Interviewer: The target is photosystem II extrinsic protein V from Cyanothece sp.: AQLDATTRTVALNDQGKNITLSRRQVEDGQRLFNEACASCHAGGITKTNPSLDLSPETLALATPRRDSVAGLVDYMKDPTTYDGEDSIAEIHPSIKSADIYPKMRNLSEQDLTAIAGYILVQPKVQGEKWGGGKIYF

The starting binder is a nanobody: QLQLVESGGGLVQPGGSLRLSCEASGFTFSEYVMGWYRQAPGKQRELVAFIFIGGFPGYADSVKGRFTISRDNAKNTVYLQMNSLRPEDTAIYYCATYNLTISNRGRGGRYWGKGTPVTVSS

Here is the predicted structure of the unmutated complex.
């Protein structure tokens, strides 16, 4: 799929608002994702927990929902278990764990928005190739 | 029933080494994050090291370069190799496991062993 404005339009929050990311934001998000996230999440999978990938379905069923820019930014600031009941900031890359994961250090709100945007755009560009690594044939 | 059994603690002089082991049962070990915490007298329990399902480790700053966490999924065992030990490493060391999905509200997805004491003194 082409990276046109429709493709770059993703959910801003869980209240029905959208945002259209610039091409530059998606490019910055890709770079930052590759630096900070891709060791475990390349291709939208989760090598560290294969049952919970970055597909839109998986993100939508999280508590709180993580299928929006706001939801993903919140997660990168203070990640939780999938059911939302406890923080996992001690062990997952985040603003709070930058001492363990230095690629998270000094990421601005703008940077986190770019990473979130990149993640949300990928299923629109790659389709089923983003995430879904649970089944191999 | 889920069980975590730590071993390998003891008394050691500063600069010495110990290798802690934690044997797990009652769950599918290869699907859980494993970790080591420690608690010194009068202190809160603190994270020392953890290792994700695929073998991706992390360390607290205080132990980076001195401690190495590893896992052997075939033996359901996680290890903590502790080198260059210092008196401030004295604590009870606890094996822990994380469930990143967690469906048991408010529990955090963690289970703890009983601990193995480590004393580093002259």
């Amino acid at each position: 799929a082409q990276l046109d404005a429709t493709t770059r339009t993703v959910a801003l929050n869980d209240q029905g608002k959208n945002i259209t990311l610039s091409r530059r934001q998606v490019e910055d998000g890709q770079r930052l994702f590759n630096e900070a996230c891709a060791s475990c999440h390349a291709g939208g999978i989760t090598k560290t927990n294969p049952s919970l990938d970055l597909s839109p379905e998986t993100l939508a069923l999280a508590t709180p929902r993580r299928d929006s820019v706001a939801g993903l930014v919140d997660y990168m600031k203070d990640p939780t278990t999938y059911d939302g009941e406890d923080s996992i900031a001690e062990i997952h890359p985040s603003i709070k764990s930058a001492d363990i994961y230095p690629k998270m250090r000094n990421l601005s709100e703008q940077d986190l928005t770019a990473i979130a945007g990149y993640i949300l755009v990928q299923p629109k560009v790659q389709g089923e190739k983003w995430g879904g690594g649970k089944i191999y044939f | 029933q889920l069980q975590l059994v730590e071993s390998g603690g003891g008394l050691v002089q500063p600069g010495g080494s110990l290798r802690l082991s934690c044997e797990a049962s009652g769950f599918t070990f290869s699907e859980y994050v494993m970790g080591w915490y420690r608690q010194a007298p009068g202190k809160q329990r603190e994270l020392v090291a953890f290792i994700f399902i695929g073998g991706f480790p992390g360390y607290a700053d205080s132990v980076k370069g001195r401690f190495t966490i590893s896992r052997d999924n075939a033996k359901n065992t996680v290890y903590l190799q502790m080198n260059s030990l210092r008196p401030e490493d004295t604590a009870i060391y606890y094996c822990a496991t994380y469930n990143l999905t967690i469906s048991n509200r408010g529990r955090g997805g963690r289970y703890w062993g009983k601990g193995t004491p480590v004393t580093v003194s002259s």

Where does it sit?

Designer: Mostly on loops, where the target's nonpolar I91 and Y82 lie among acidic D83, E85, D86 and E90. Numbering runs sequentially along each chain, without an antibody scheme. Every structure, gain, loss and tie here is computed rather than measured.

Interviewer: The first candidate changes Y to W at position 98 in CDR3, where tyrosine hydrogen-bonds to target E90 and rests against I91. Would you estimate that this strengthens, weakens or preserves binding?

Designer: Strengthens, by this estimate. Tryptophan keeps the I91 contact without the hydrogen bond, so its larger ring may cover that nonpolar spot better. This becomes the incumbent, the best design so far, on which mutations build until another beats it.

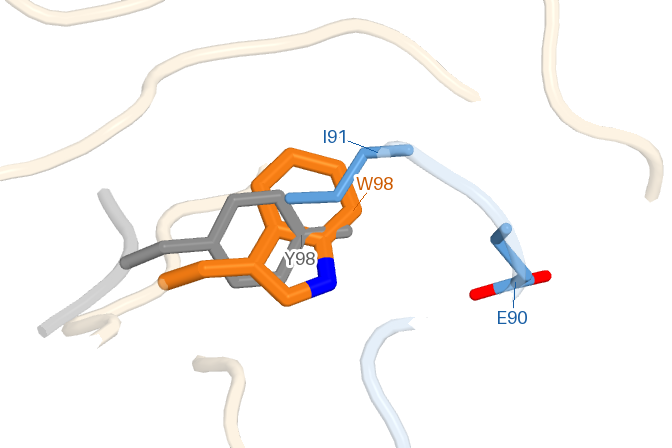
Y to W at position 98 near target E90 and I91, with the old side chain gray, the new orange and target residues blue. The close-ups each come from a single predicted structure, whose polar contacts are dashed; the text goes by what most predictions agree on, which may be fewer bonds.

Interviewer: In CDR2, F52 touches target T48 and I91, and F56 touches target K47 and T48. What's the outcome of F to L at position 52 with F to E at position 56?

Designer: A large predicted reduction, with no reliable placement of the binder. Losing two rings probably removes important packing, though their effects can't be separated.

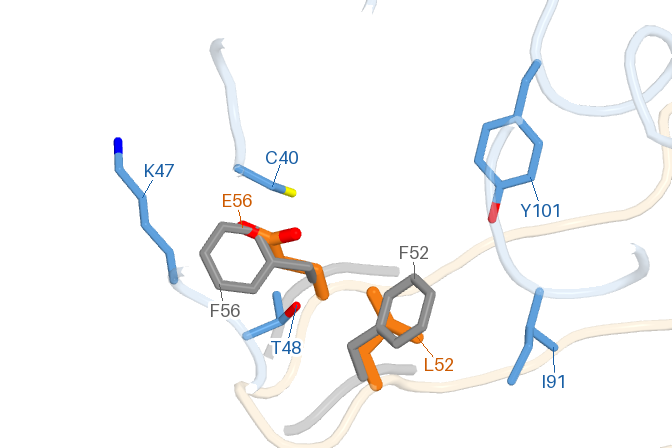
F to L at position 52 and F to E at position 56, near target K47, T48 and I91.

Interviewer: CDR2's F50 lies against target I91, I100 and Y101. How does F to L at position 50 compare with the incumbent?

Designer: It is predicted to bind more weakly. Leucine reaches only I91, apparently too small to span this hydrophobic patch.

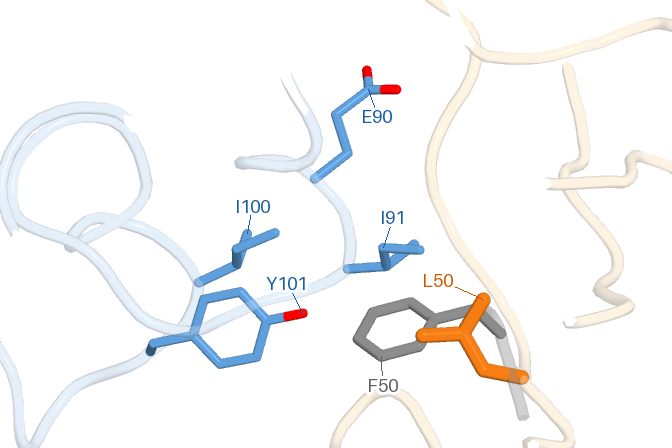
F to L at position 50, near target I91, I100 and Y101.

Interviewer: CDR3's R110 forms a salt bridge with target E90. Does R to G at position 110 strengthen, weaken or preserve binding?

Designer: Weakens, by this estimate. Glycine makes no lasting contact, and binder F50, F52 and F56 each lose some packing. The missing charge or a floppier loop could be responsible.

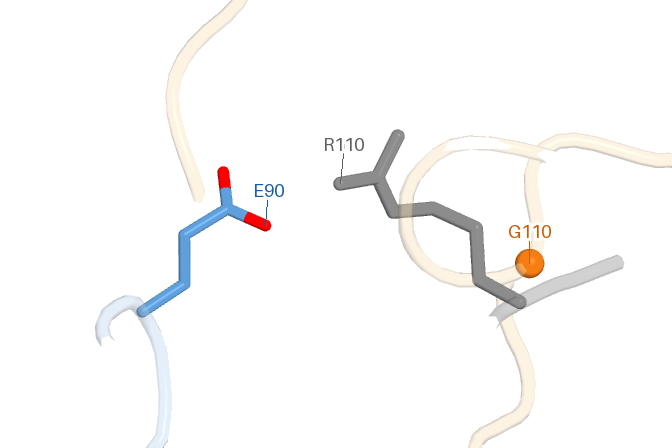
R to G at position 110, near target E90.

Interviewer: What comes of I to P at position 53, where CDR2 grazes target T48?

Designer: No meaningful computed shift. Proline settles against T48, and binder R105 and Y111 gain contacts with target D86, without evident benefit. The incumbent stays.

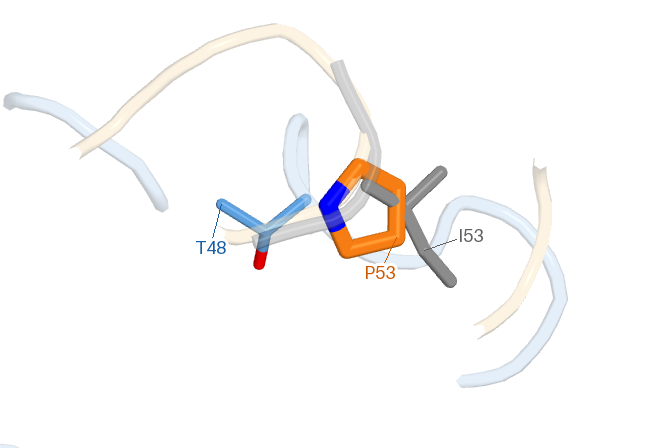
I to P at position 53, near target T48.

Interviewer: Describe the candidate with F to E at position 50, replacing the ring against target I91, I100 and Y101.

Designer: It is expected to bind far more weakly than the incumbent, and no convincing bound arrangement emerges. A charge probably suits this oily patch even less than an undersized leucine does.

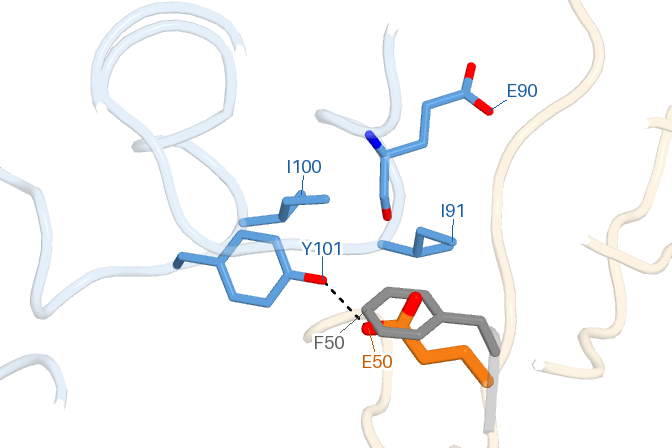
F to E at position 50, near target E90, I91, I100 and Y101.

Interviewer: CDR3's T101 touches target L52 and Y82, and its backbone hydrogen-bonds to those of Y82 and D83. What's your estimate for T to V at position 101?

Designer: Predicted binding is preserved, so the incumbent stands. Valine keeps all those contacts, plausibly because it has a similar shape and the backbone bonds need no hydroxyl.

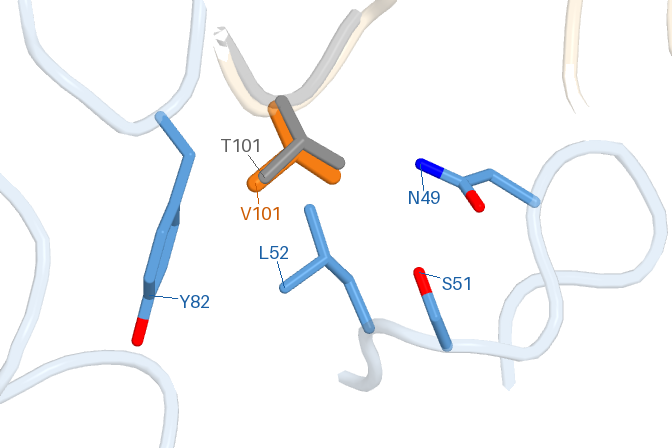
T to V at position 101, near target L52 and Y82.

Interviewer: CDR3's R105 makes a salt bridge with target E85. What's the outcome of R to Y at position 105?

Designer: A slight predicted improvement, making this the incumbent. Tyrosine finds no consistent partner on the target, so the contacts don't explain the gain.

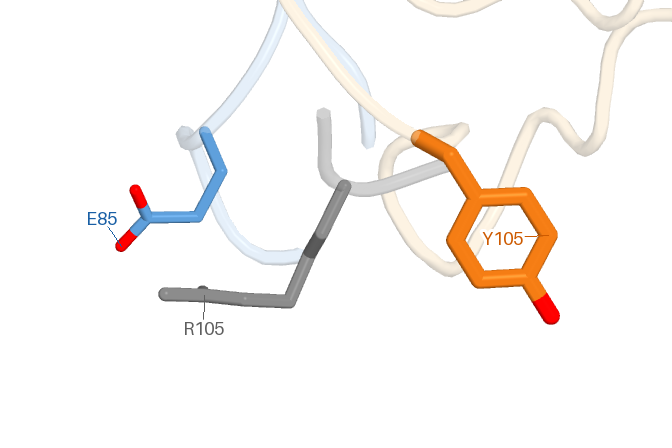
R to Y at position 105, near target E85.

Interviewer: Now take T to V at position 101 with N to L at position 104. The threonine lies along target Y82 and D83, while the asparagine brushes D86. How does this compare?

Designer: It is modelled to bind slightly more tightly, and both mutations are kept. Valine retains the backbone bonds and presses against target L52 and Y82, while leucine only brushes D86. Valine's earlier tie hints that leucine or the combination matters, but the incumbent has since changed.

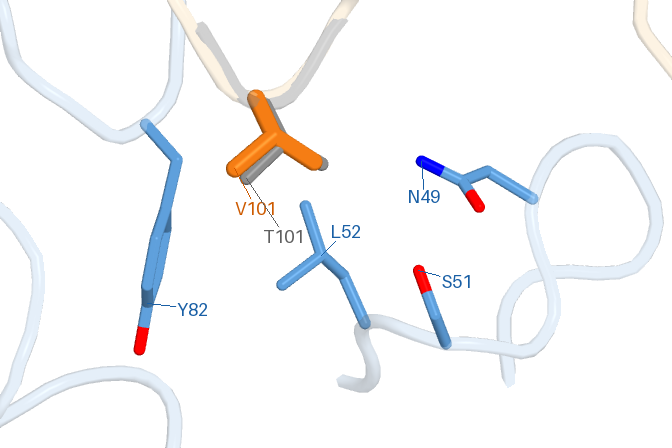
T to V at position 101, near target N49, L52 and Y82.

Interviewer: CDR3's I102 skims target T81 and D83. Does I to R at position 102 strengthen, weaken or preserve binding?

Designer: Preserves it, by this estimate, so it isn't adopted. Arginine stays equally peripheral, probably gaining little from the nearby acid. Binder R110 loses its salt bridge to target E90.

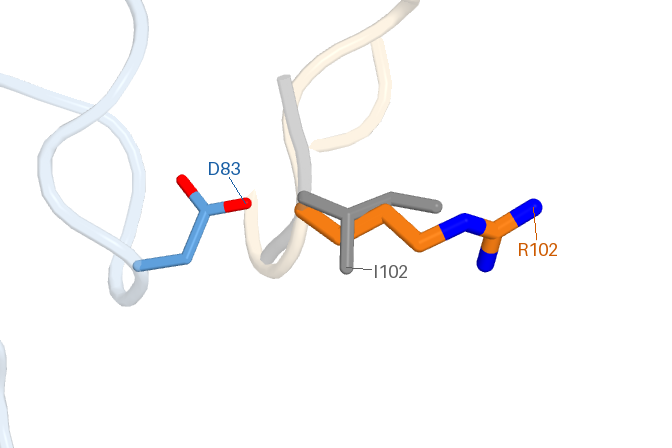
I to R at position 102, near target D83.

Interviewer: Binder Y105 has no regular target contact. What comes of reverting it, Y to R at position 105?

Designer: No meaningful predicted shift, so tyrosine stays. Arginine bonds to the backbone of target E85 and pairs with D86, while binder R110 loses its salt bridge. These changes may cancel, and tyrosine's earlier advantage looks marginal.

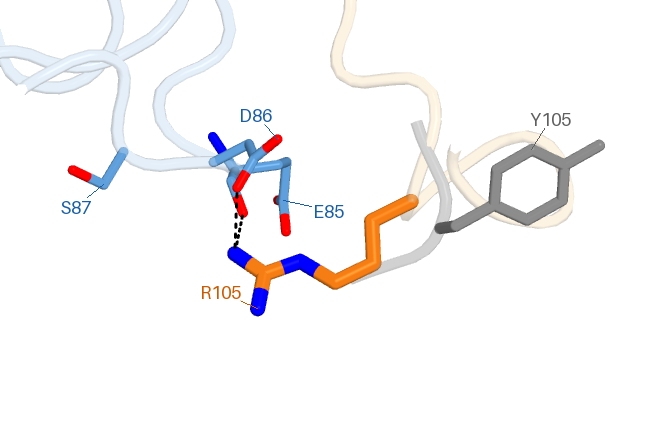
Y to R at position 105, near target E85, D86 and S87.

Interviewer: CDR1's V33 touches target I91, and binder I53 touches target N49. How does V to L at position 33 with I to Y at position 53 compare?

Designer: Its computed binding is far weaker. Leucine still meets I91, but tyrosine hardly reaches target T48, and binder Y37, F50 and L100 lose some packing. Extra bulk at either position may disturb the fit.

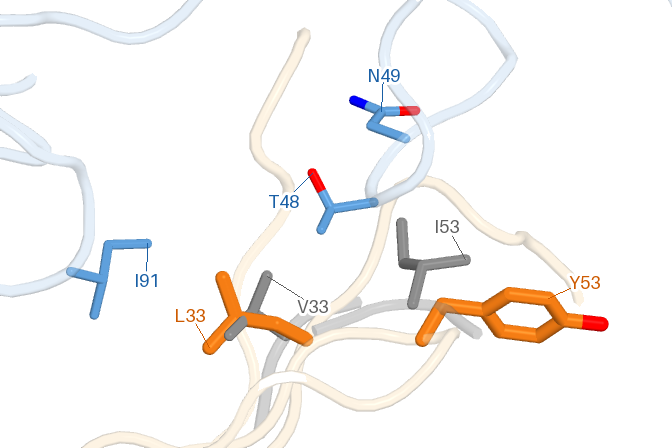
I to Y at position 53 and V to L at position 33, near target T48, N49 and I91.

Interviewer: Binder F52 contacts target T48 and I91, while binder I102 skims T81 and D83. What's your estimate for F to L at position 52 with I to F at position 102?

Designer: The pair weakens predicted binding. Leucine keeps T48 but loses I91, and phenylalanine remains peripheral. That lost packing is a plausible cause, though neither mutation is isolated.

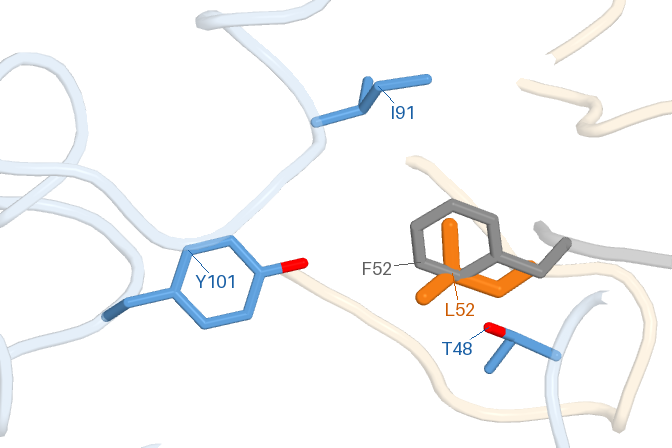
F to L at position 52, near target T48, I91 and Y101.

Interviewer: What's the outcome of V to E at position 33 with F to Y at position 52? Both old residues touch target I91, and the phenylalanine also meets T48.

Designer: A large predicted reduction. Glutamate sits against I91, while tyrosine keeps T48 and hydrogen-bonds to I91's backbone. Burying charge there is probably costly, but the added hydroxyl could contribute too.

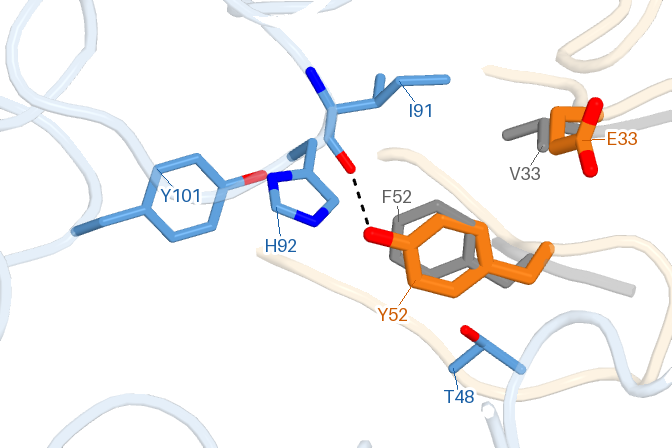
F to Y at position 52 and V to E at position 33, near target T48 and I91.

Interviewer: CDR3's R107 hydrogen-bonds through its backbone to target D86. How does R to H at position 107 compare?

Designer: It is predicted to bind much as the incumbent does, and isn't kept. Histidine holds no stable contact and binder R110 loses its salt bridge, perhaps offset by a new bond from binder G54's backbone to target Y136.

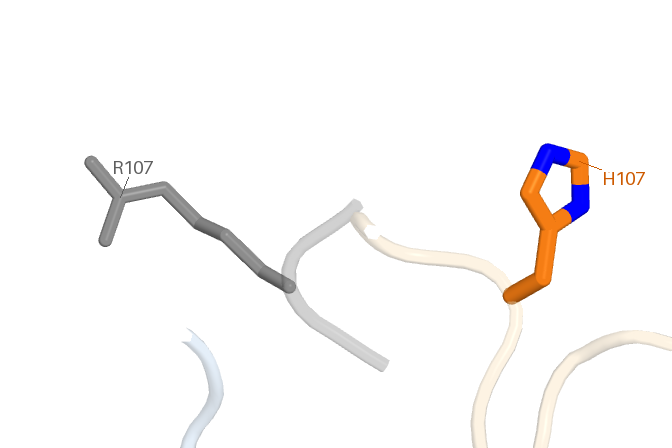
R to H at position 107, with the old binder laid onto the new pose and no target residue close enough to draw.

Interviewer: Which design comes out best overall?

Designer: The one carrying Y to W at position 98, T to V at position 101, N to L at position 104 and R to Y at position 105. It is predicted to be far better than the start, with moderate confidence in its interface.

Its sequence is: QLQLVESGGGLVQPGGSLRLSCEASGFTFSEYVMGWYRQAPGKQRELVAFIFIGGFPGYADSVKGRFTISRDNAKNTVYLQMNSLRPEDTAIYYCATWNLVISLYGRGGRYWGKGTPVTVSS

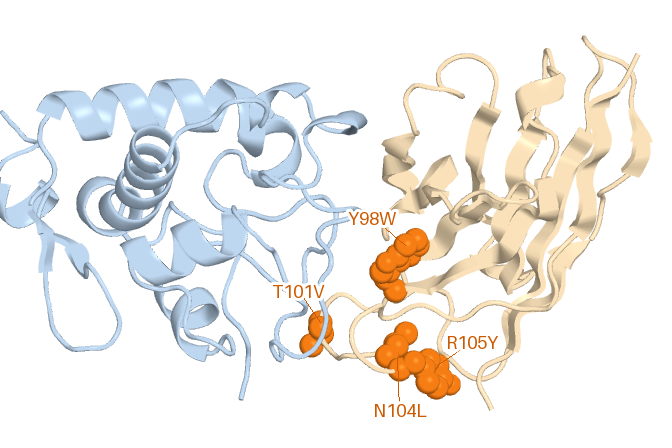
The final complex, with the target pale blue, the binder pale orange and side chains that differ from the start as orange spheres.

Interviewer: What does this target want from a binder?

Designer: The predictions favor nonpolar cover around target I91: tryptophan at binder position 98, phenylalanine at 50 and, judging only from paired mutations, valine at 33 and phenylalanine at 52, with F56 against target K47 and T48. They also favor keeping binder positions 100 and 101 backbone-bonded to target Y82 and D83, with threonine or valine fitting at 101.

Arginine beats glycine at binder position 110, although its salt bridge disappears in several ties and may not be the whole reason. Binder positions 102, 105 and 107 look tolerant. The predictions argue against shrinking the CDR2 rings, enlarging positions 33 and 53 together, and especially placing acidic side chains against the hydrophobic patch.